Researcher: One lysine stands out on our target, an IPT/TIG domain-containing protein from Deinococcus: three aspartates of the starting nanobody converge on it.

The target sequence: MRVFFLSSLLTVGAVGLGLTSCAPAAQVAGVTVTPVLIKLSPAAARGENVTVQGRYLGGPATSKVLLGADGNGAGGYAIPASAVVSWTDSQIVFTVPSNAPVGGSWLYVEVGGMRSTGLPFSVRQ

The starting nanobody: EVQLVESGGGLVQAGGSLRLFCAASGFISSFNFVAWLRQAPGKRREWVAMIDSDGDTDYADSVKDRFTISRDNAKNTVSLQMNSLKPEDTAIYFCAAQEIDEGVPPTAKKHWGQGTQVTVSS

In silico complex, binder last:
């Protein structure tokens, strides 16, 4: 059952000048909600865009995408802010960084210090 | 409590085939995705193949075109068909699944099996 609680914060859209909506993590009775990853593009080469679908993804100001981690979230690196194409509470589009190591790993999203569970993701040549 | 149990491992000669099965105590169709991973001696665990709730699949480059993941909701299993096996495919193979708990607040849970040994002799 999906239950949405109105957070005390609002997502504000910006006119198409590359601004993104920023929404802090939702809170329910003082509990920070963990971001949830649902689906992402299968594999992508460096320079290609990846779409991540999820919930409670916050916004780019308080959040990061982690690539190259293992299934427990160890290792890995945050993509640079310049790689983010768009970021909403339910969807992130990013460009695979030019220095991303080729191979399979796990993708995570961290919002306000709260890390999602991971999804498998491969950087192609 | 969801439990995942792998089966179908064993010893096979290089060039041979094996089919692994992952059975779930809950409904396999309720998982956001199911993945196969493997861990060879002295190596970290790496993912090998995945199938999501829409039926979309992805594979590690090292197994692409040799391994096929599939889901059988009627039998409540996910399987991994492994063809053209090589000695470097020798590993313990694990299935893992993600469940999205729609509680308040919603959370994602990852479940792991105990693993099944695959040994490929030259």

Modeller: That is target K39, salt-bridged to binder D52, D54 and D56. All structures and binding effects here are computed, not observed. Numbering runs sequentially along each chain, and each mutant is compared with the best design so far, the reference.

Researcher: Binder D58, in CDR2, rests against target P42. Before I order D58A, does it hurt binding?

Modeller: No, it is predicted to help greatly, and becomes the reference. Alanine keeps that contact, so the gain probably comes from removing a charge beside a nonpolar ring.

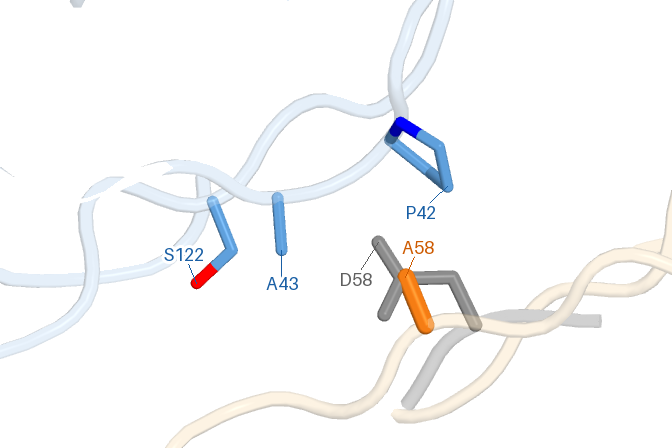
D58A near target P42, A43 and S122, with the old side chain gray, the new one orange and target residues blue. Only one of the repeated predictions is pictured each time, with dashes for its possible hydrogen bonds; the text follows the consensus of the predictions, so the two can differ.

Researcher: D52Y replaces one of CDR2's salt bridges to target K39. Is this mutant a weaker or stronger partner?

Modeller: Stronger, by prediction, and it becomes the reference. Tyrosine lies along target K39 and hydrogen-bonds to the L40 backbone, which plausibly outweighs the lost charge pair.

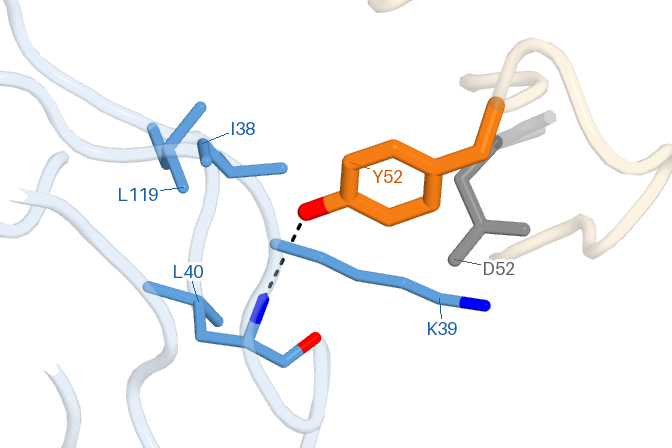
D52Y beside target K39 and L40.

Researcher: In CDR3, E102 forms a salt bridge with target R55. I claim E102I binds better than the reference. Agree?

Modeller: Disagree; predicted binding is about equal, so E102 stays. Isoleucine touches target I38 and R55, perhaps trading charge pairing for comparable packing.

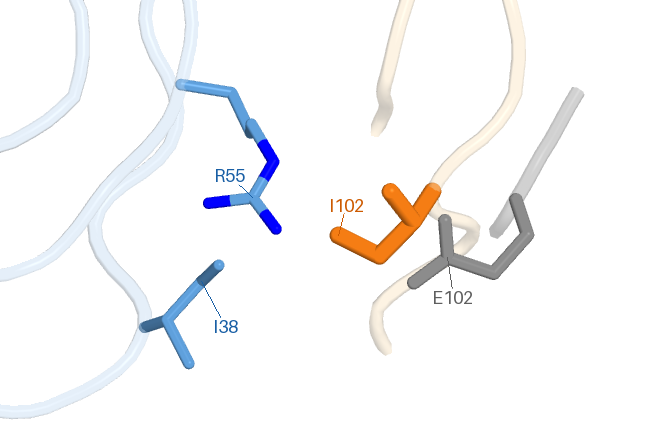
E102I beside target I38 and R55.

Researcher: CDR3's K110 touches target W106 and hydrogen-bonds to the G71 backbone. How does K110E alter the interaction?

Modeller: Its computed strength hardly changes, and K110 stays. Glutamate finds no lasting contact, and binder Q98 loses its bond to target T117, so these contacts seem dispensable.

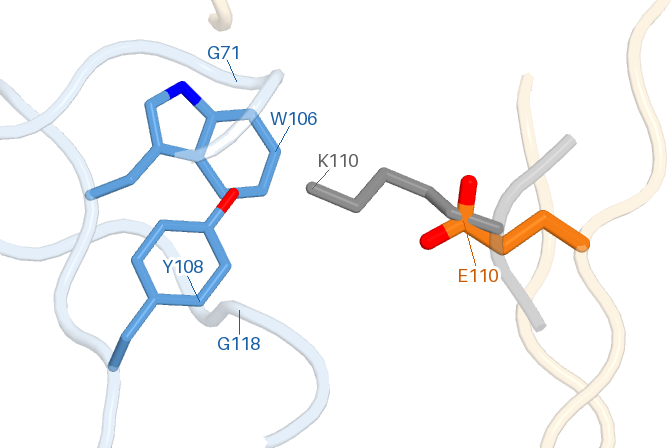
K110E with target G71 and W106.

Researcher: Binder Y52 meets target K39 and bonds to the L40 backbone. Is Y52F likely to strengthen binding?

Modeller: No, it is predicted to weaken it sharply. Phenylalanine touches target K39 and P42 but cannot make the hydrogen bond, suggesting the hydroxyl matters.

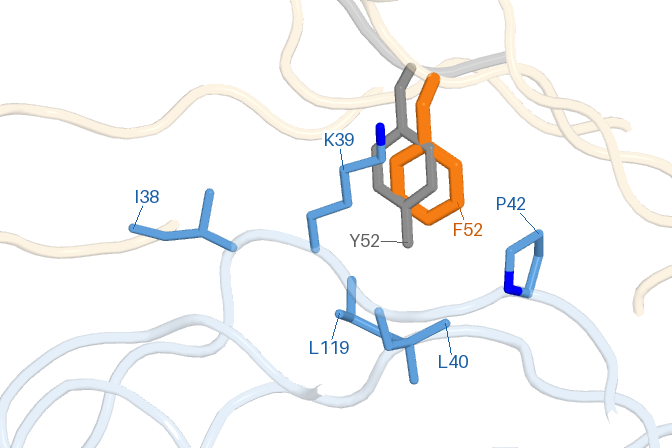
Y52F with target K39, L40 and P42.

Researcher: Q98, in CDR3, hydrogen-bonds to target T117. Would Q98R hurt?

Modeller: Yes, modelled binding suffers. Arginine bonds to the target's L37 backbone and touches L119, but binder N32 and K110 lose packing against target I38 and W106, respectively. Its length may unsettle the neighbourhood.

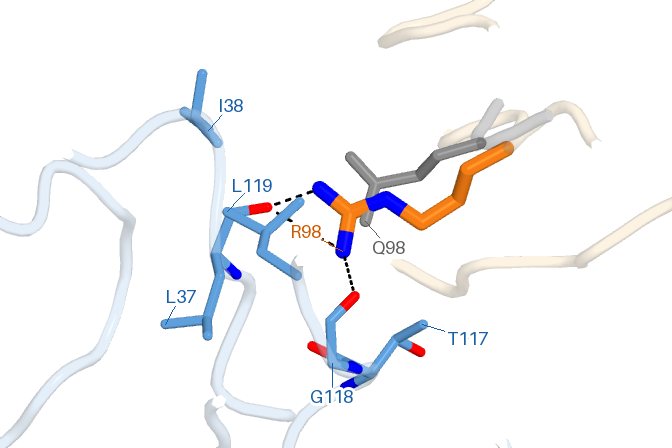
Q98R among target L37, T117 and L119.

Researcher: Back to binder E102 and its bridge to target R55. Is E102W weaker or stronger?

Modeller: Neither, in the prediction, so the reference stands. Tryptophan spreads over target V36, I38 and R55, while binder I100 loses contact with target I38. Again, added packing seems only to offset what is lost.

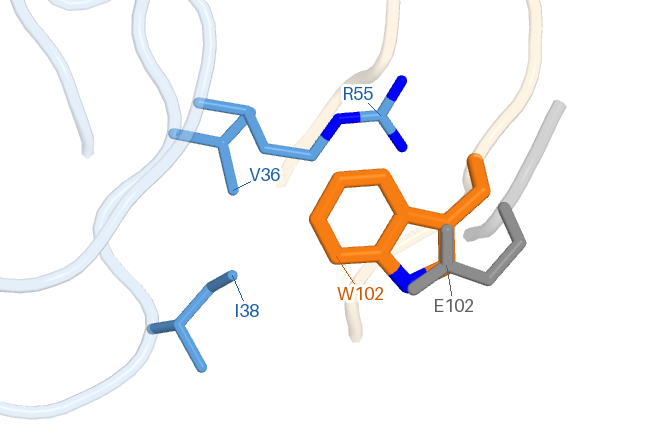
E102W with target V36, I38 and R55.

Researcher: CDR3's A108 sits against target T117. Suppose I say A108N binds better. Do you agree?

Modeller: I disagree; it is expected to bind worse. Asparagine adds a hydrogen bond to that threonine, but binder K110 leaves target W106. The bond may not repay the cost of fitting a larger, polar group.

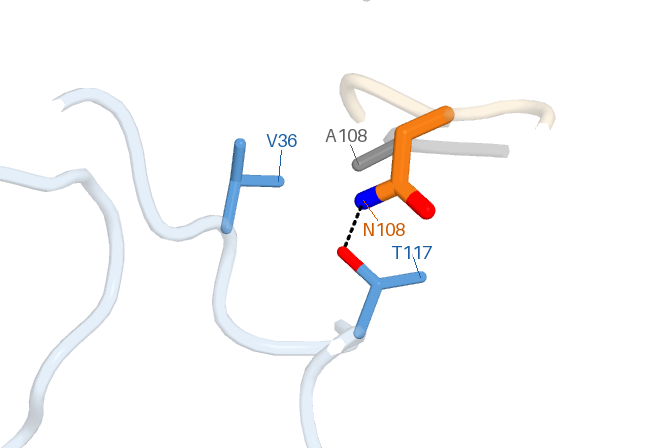
A108N near target V36 and T117.

Researcher: N32, in CDR1, touches target I38 and hydrogen-bonds to its backbone. What does N32L do to the interaction?

Modeller: The predicted interaction is diminished. Leucine keeps the touch without the bond, and binder I100 and K110 lose some packing. The amide probably helps position this loop.

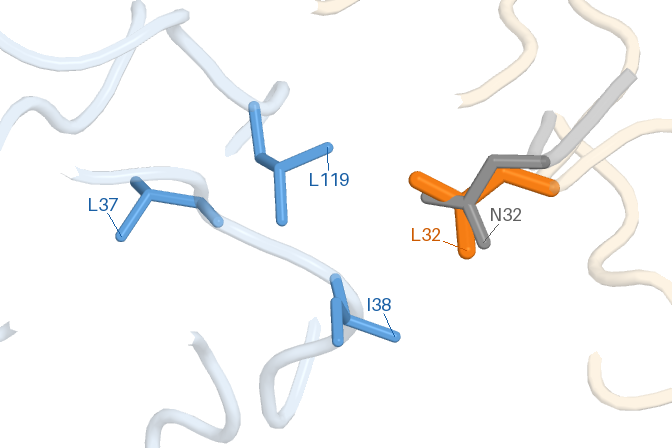
N32L beside target L37 and I38.

Researcher: Its neighbour F33 lies against target L119 and P120. Is F33K likely to strengthen binding?

Modeller: No, predicted binding is far weaker. The mutant's placement is too uncertain to read contacts from, though a charge would plausibly suit this nonpolar patch poorly.

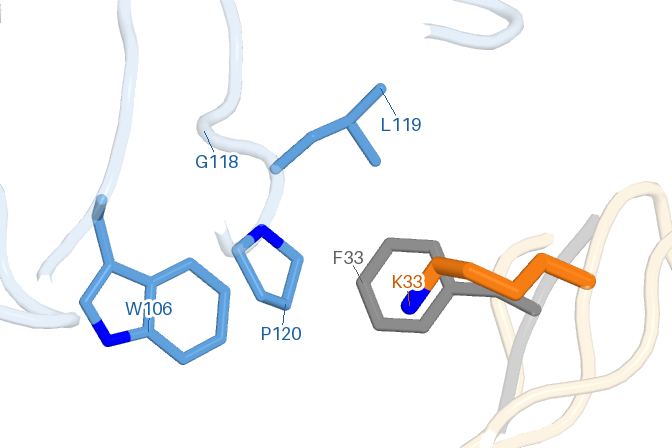
F33K with target L119 and P120.

Researcher: CDR2's D56 both leans on target K39 and pairs with its charge. Does D56W hurt binding?

Modeller: Yes, according to the prediction. Tryptophan contacts target K39 and P42, but that surface apparently cannot replace the salt bridge.

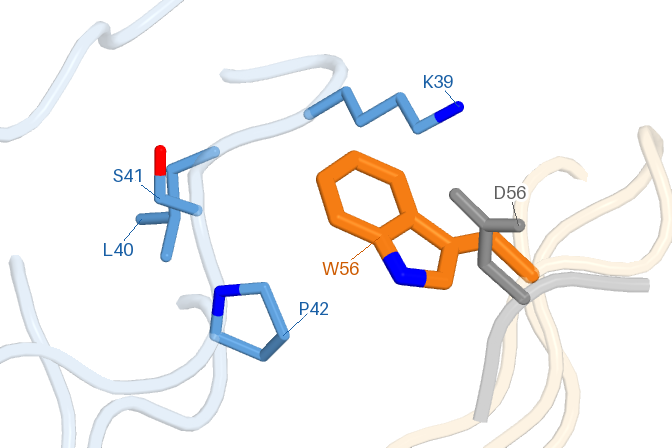
D56W beside target K39 and P42.

Researcher: N32I revisits the binder asparagine bonded to target I38's backbone. A weaker or stronger partner?

Modeller: Weaker, as modelled. Isoleucine still touches that residue, while binder K110 loses target W106. Both nonpolar swaps forfeit the backbone bond, the likely common cause.

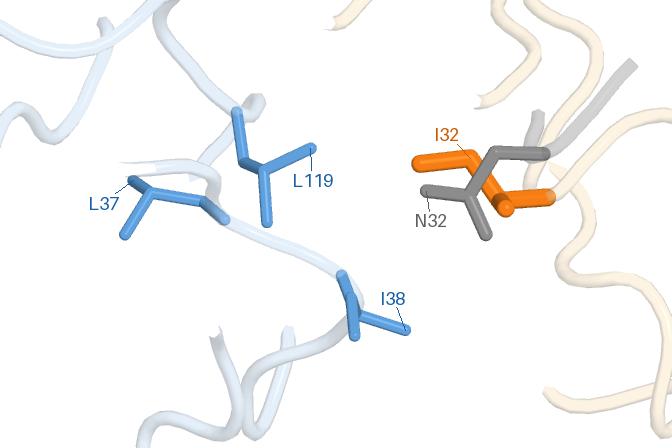
N32I beside target L37 and I38.

Researcher: F33L replaces the binder ring resting on target L119 and P120. My claim is that it binds better. Agree?

Modeller: Agree, it is predicted to, and becomes the reference. Leucine only grazes those residues, but binder Q98 exchanges its bond to target T117 for bonds to the L37 and I38 backbone. Binder M50 reaches target P42, while binder N32 and I100 shed some packing. A smaller, still nonpolar side chain may let the interface settle differently.

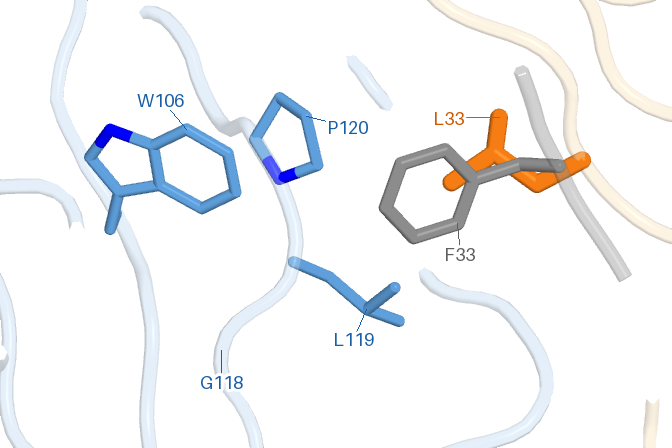
F33L with target L119 and P120.

Researcher: Binder Y52 still holds target K39 and the L40 backbone. How does Y52H alter the interaction?

Modeller: It is greatly diminished in the prediction. Histidine keeps the lysine contact but misses the backbone, and binder Q98 loses its bond to target I38, among other changes. Like phenylalanine, it presumably lacks a donor with enough reach.

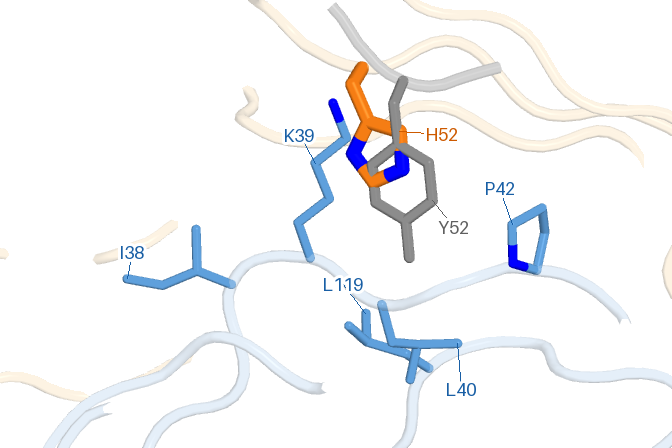
Y52H with target I38, K39 and L40.

Researcher: P105, in CDR3, touches target V33. Is P105L likely to strengthen binding?

Modeller: No, it is predicted to be neutral, so proline stays. Leucine meets target V28 instead, perhaps an even exchange of nonpolar contacts.

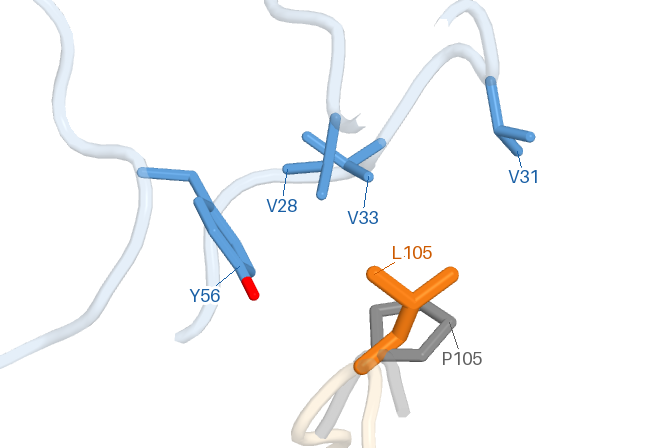
P105L near target V28 and V33.

Researcher: CDR2's D54 forms a salt bridge with target K39. Before D54T goes on an order sheet, does it hurt?

Modeller: Yes, computed binding suffers. Threonine touches the lysine without pairing its charge, and binder Y52 and Q98 lose their bonds to target L40 and I38, respectively. The bridge may steady that arrangement.

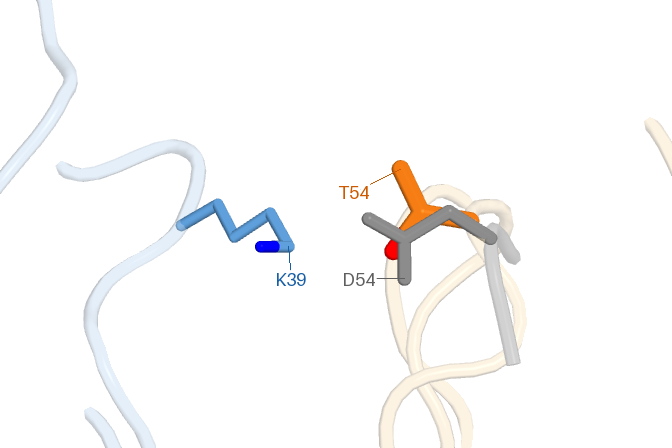
D54T beside target K39.

Researcher: Binder A58 contacts target P42. Is A58G weaker or stronger?

Modeller: Apparently neither, as computed, and alanine stays. Glycine scarcely reaches the proline, which suggests that removing aspartate matters more than alanine's own packing.

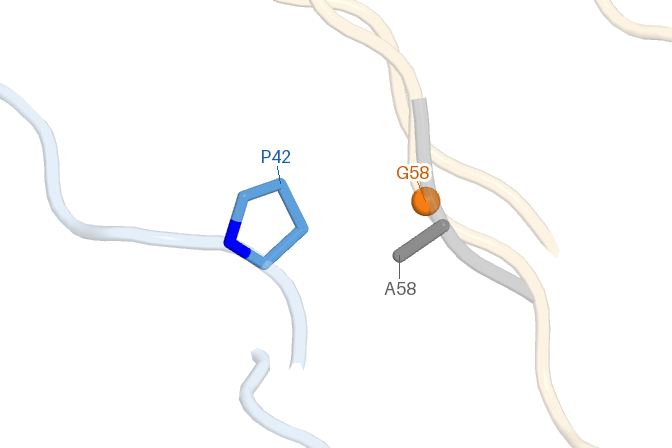
A58G beside target P42.

Researcher: Which design is best overall?

Modeller: The one carrying F33L, D52Y and D58A. It is predicted to bind far better than the start, with a confidently modelled interface.

Its sequence: EVQLVESGGGLVQAGGSLRLFCAASGFISSFNLVAWLRQAPGKRREWVAMIYSDGDTAYADSVKDRFTISRDNAKNTVSLQMNSLKPEDTAIYFCAAQEIDEGVPPTAKKHWGQGTQVTVSS

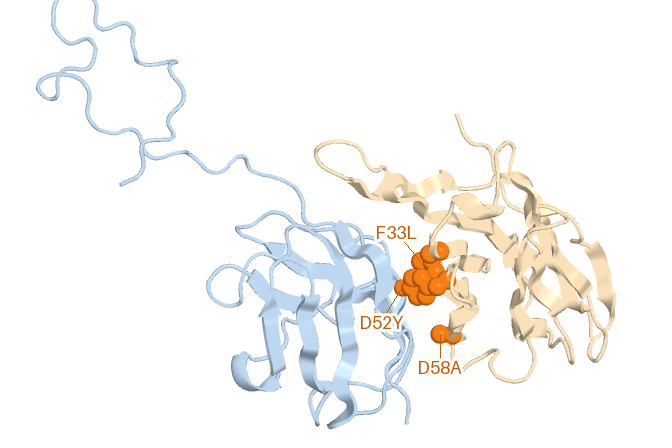
The final complex, with the target pale blue, the binder pale orange and the side chains changed by F33L, D52Y and D58A as orange spheres.

Researcher: So what does this target want from a binder?

Modeller: The predictions favor hydrogen bonds to the backbone of the target strand from L37 to L40, supplied by binder N32, Q98 and especially Y52. They also favor keeping the binder's acidic D54 and D56 around target K39, a small uncharged residue at binder position 58, and a moderately sized nonpolar one, leucine, at 33. Framework residues L37 and W47 cover target W106, though no swap tests them. Binder positions 102, 105 and 110 tolerate the swaps tried, without gain.

The predictions argue against nonpolar replacements at binder position 32, lysine at 33, rings lacking tyrosine's hydroxyl at 52, removing the acid at 54 or 56, and the larger arginine at 98 or asparagine at 108. An added contact does not guarantee better predicted binding, since others may give way.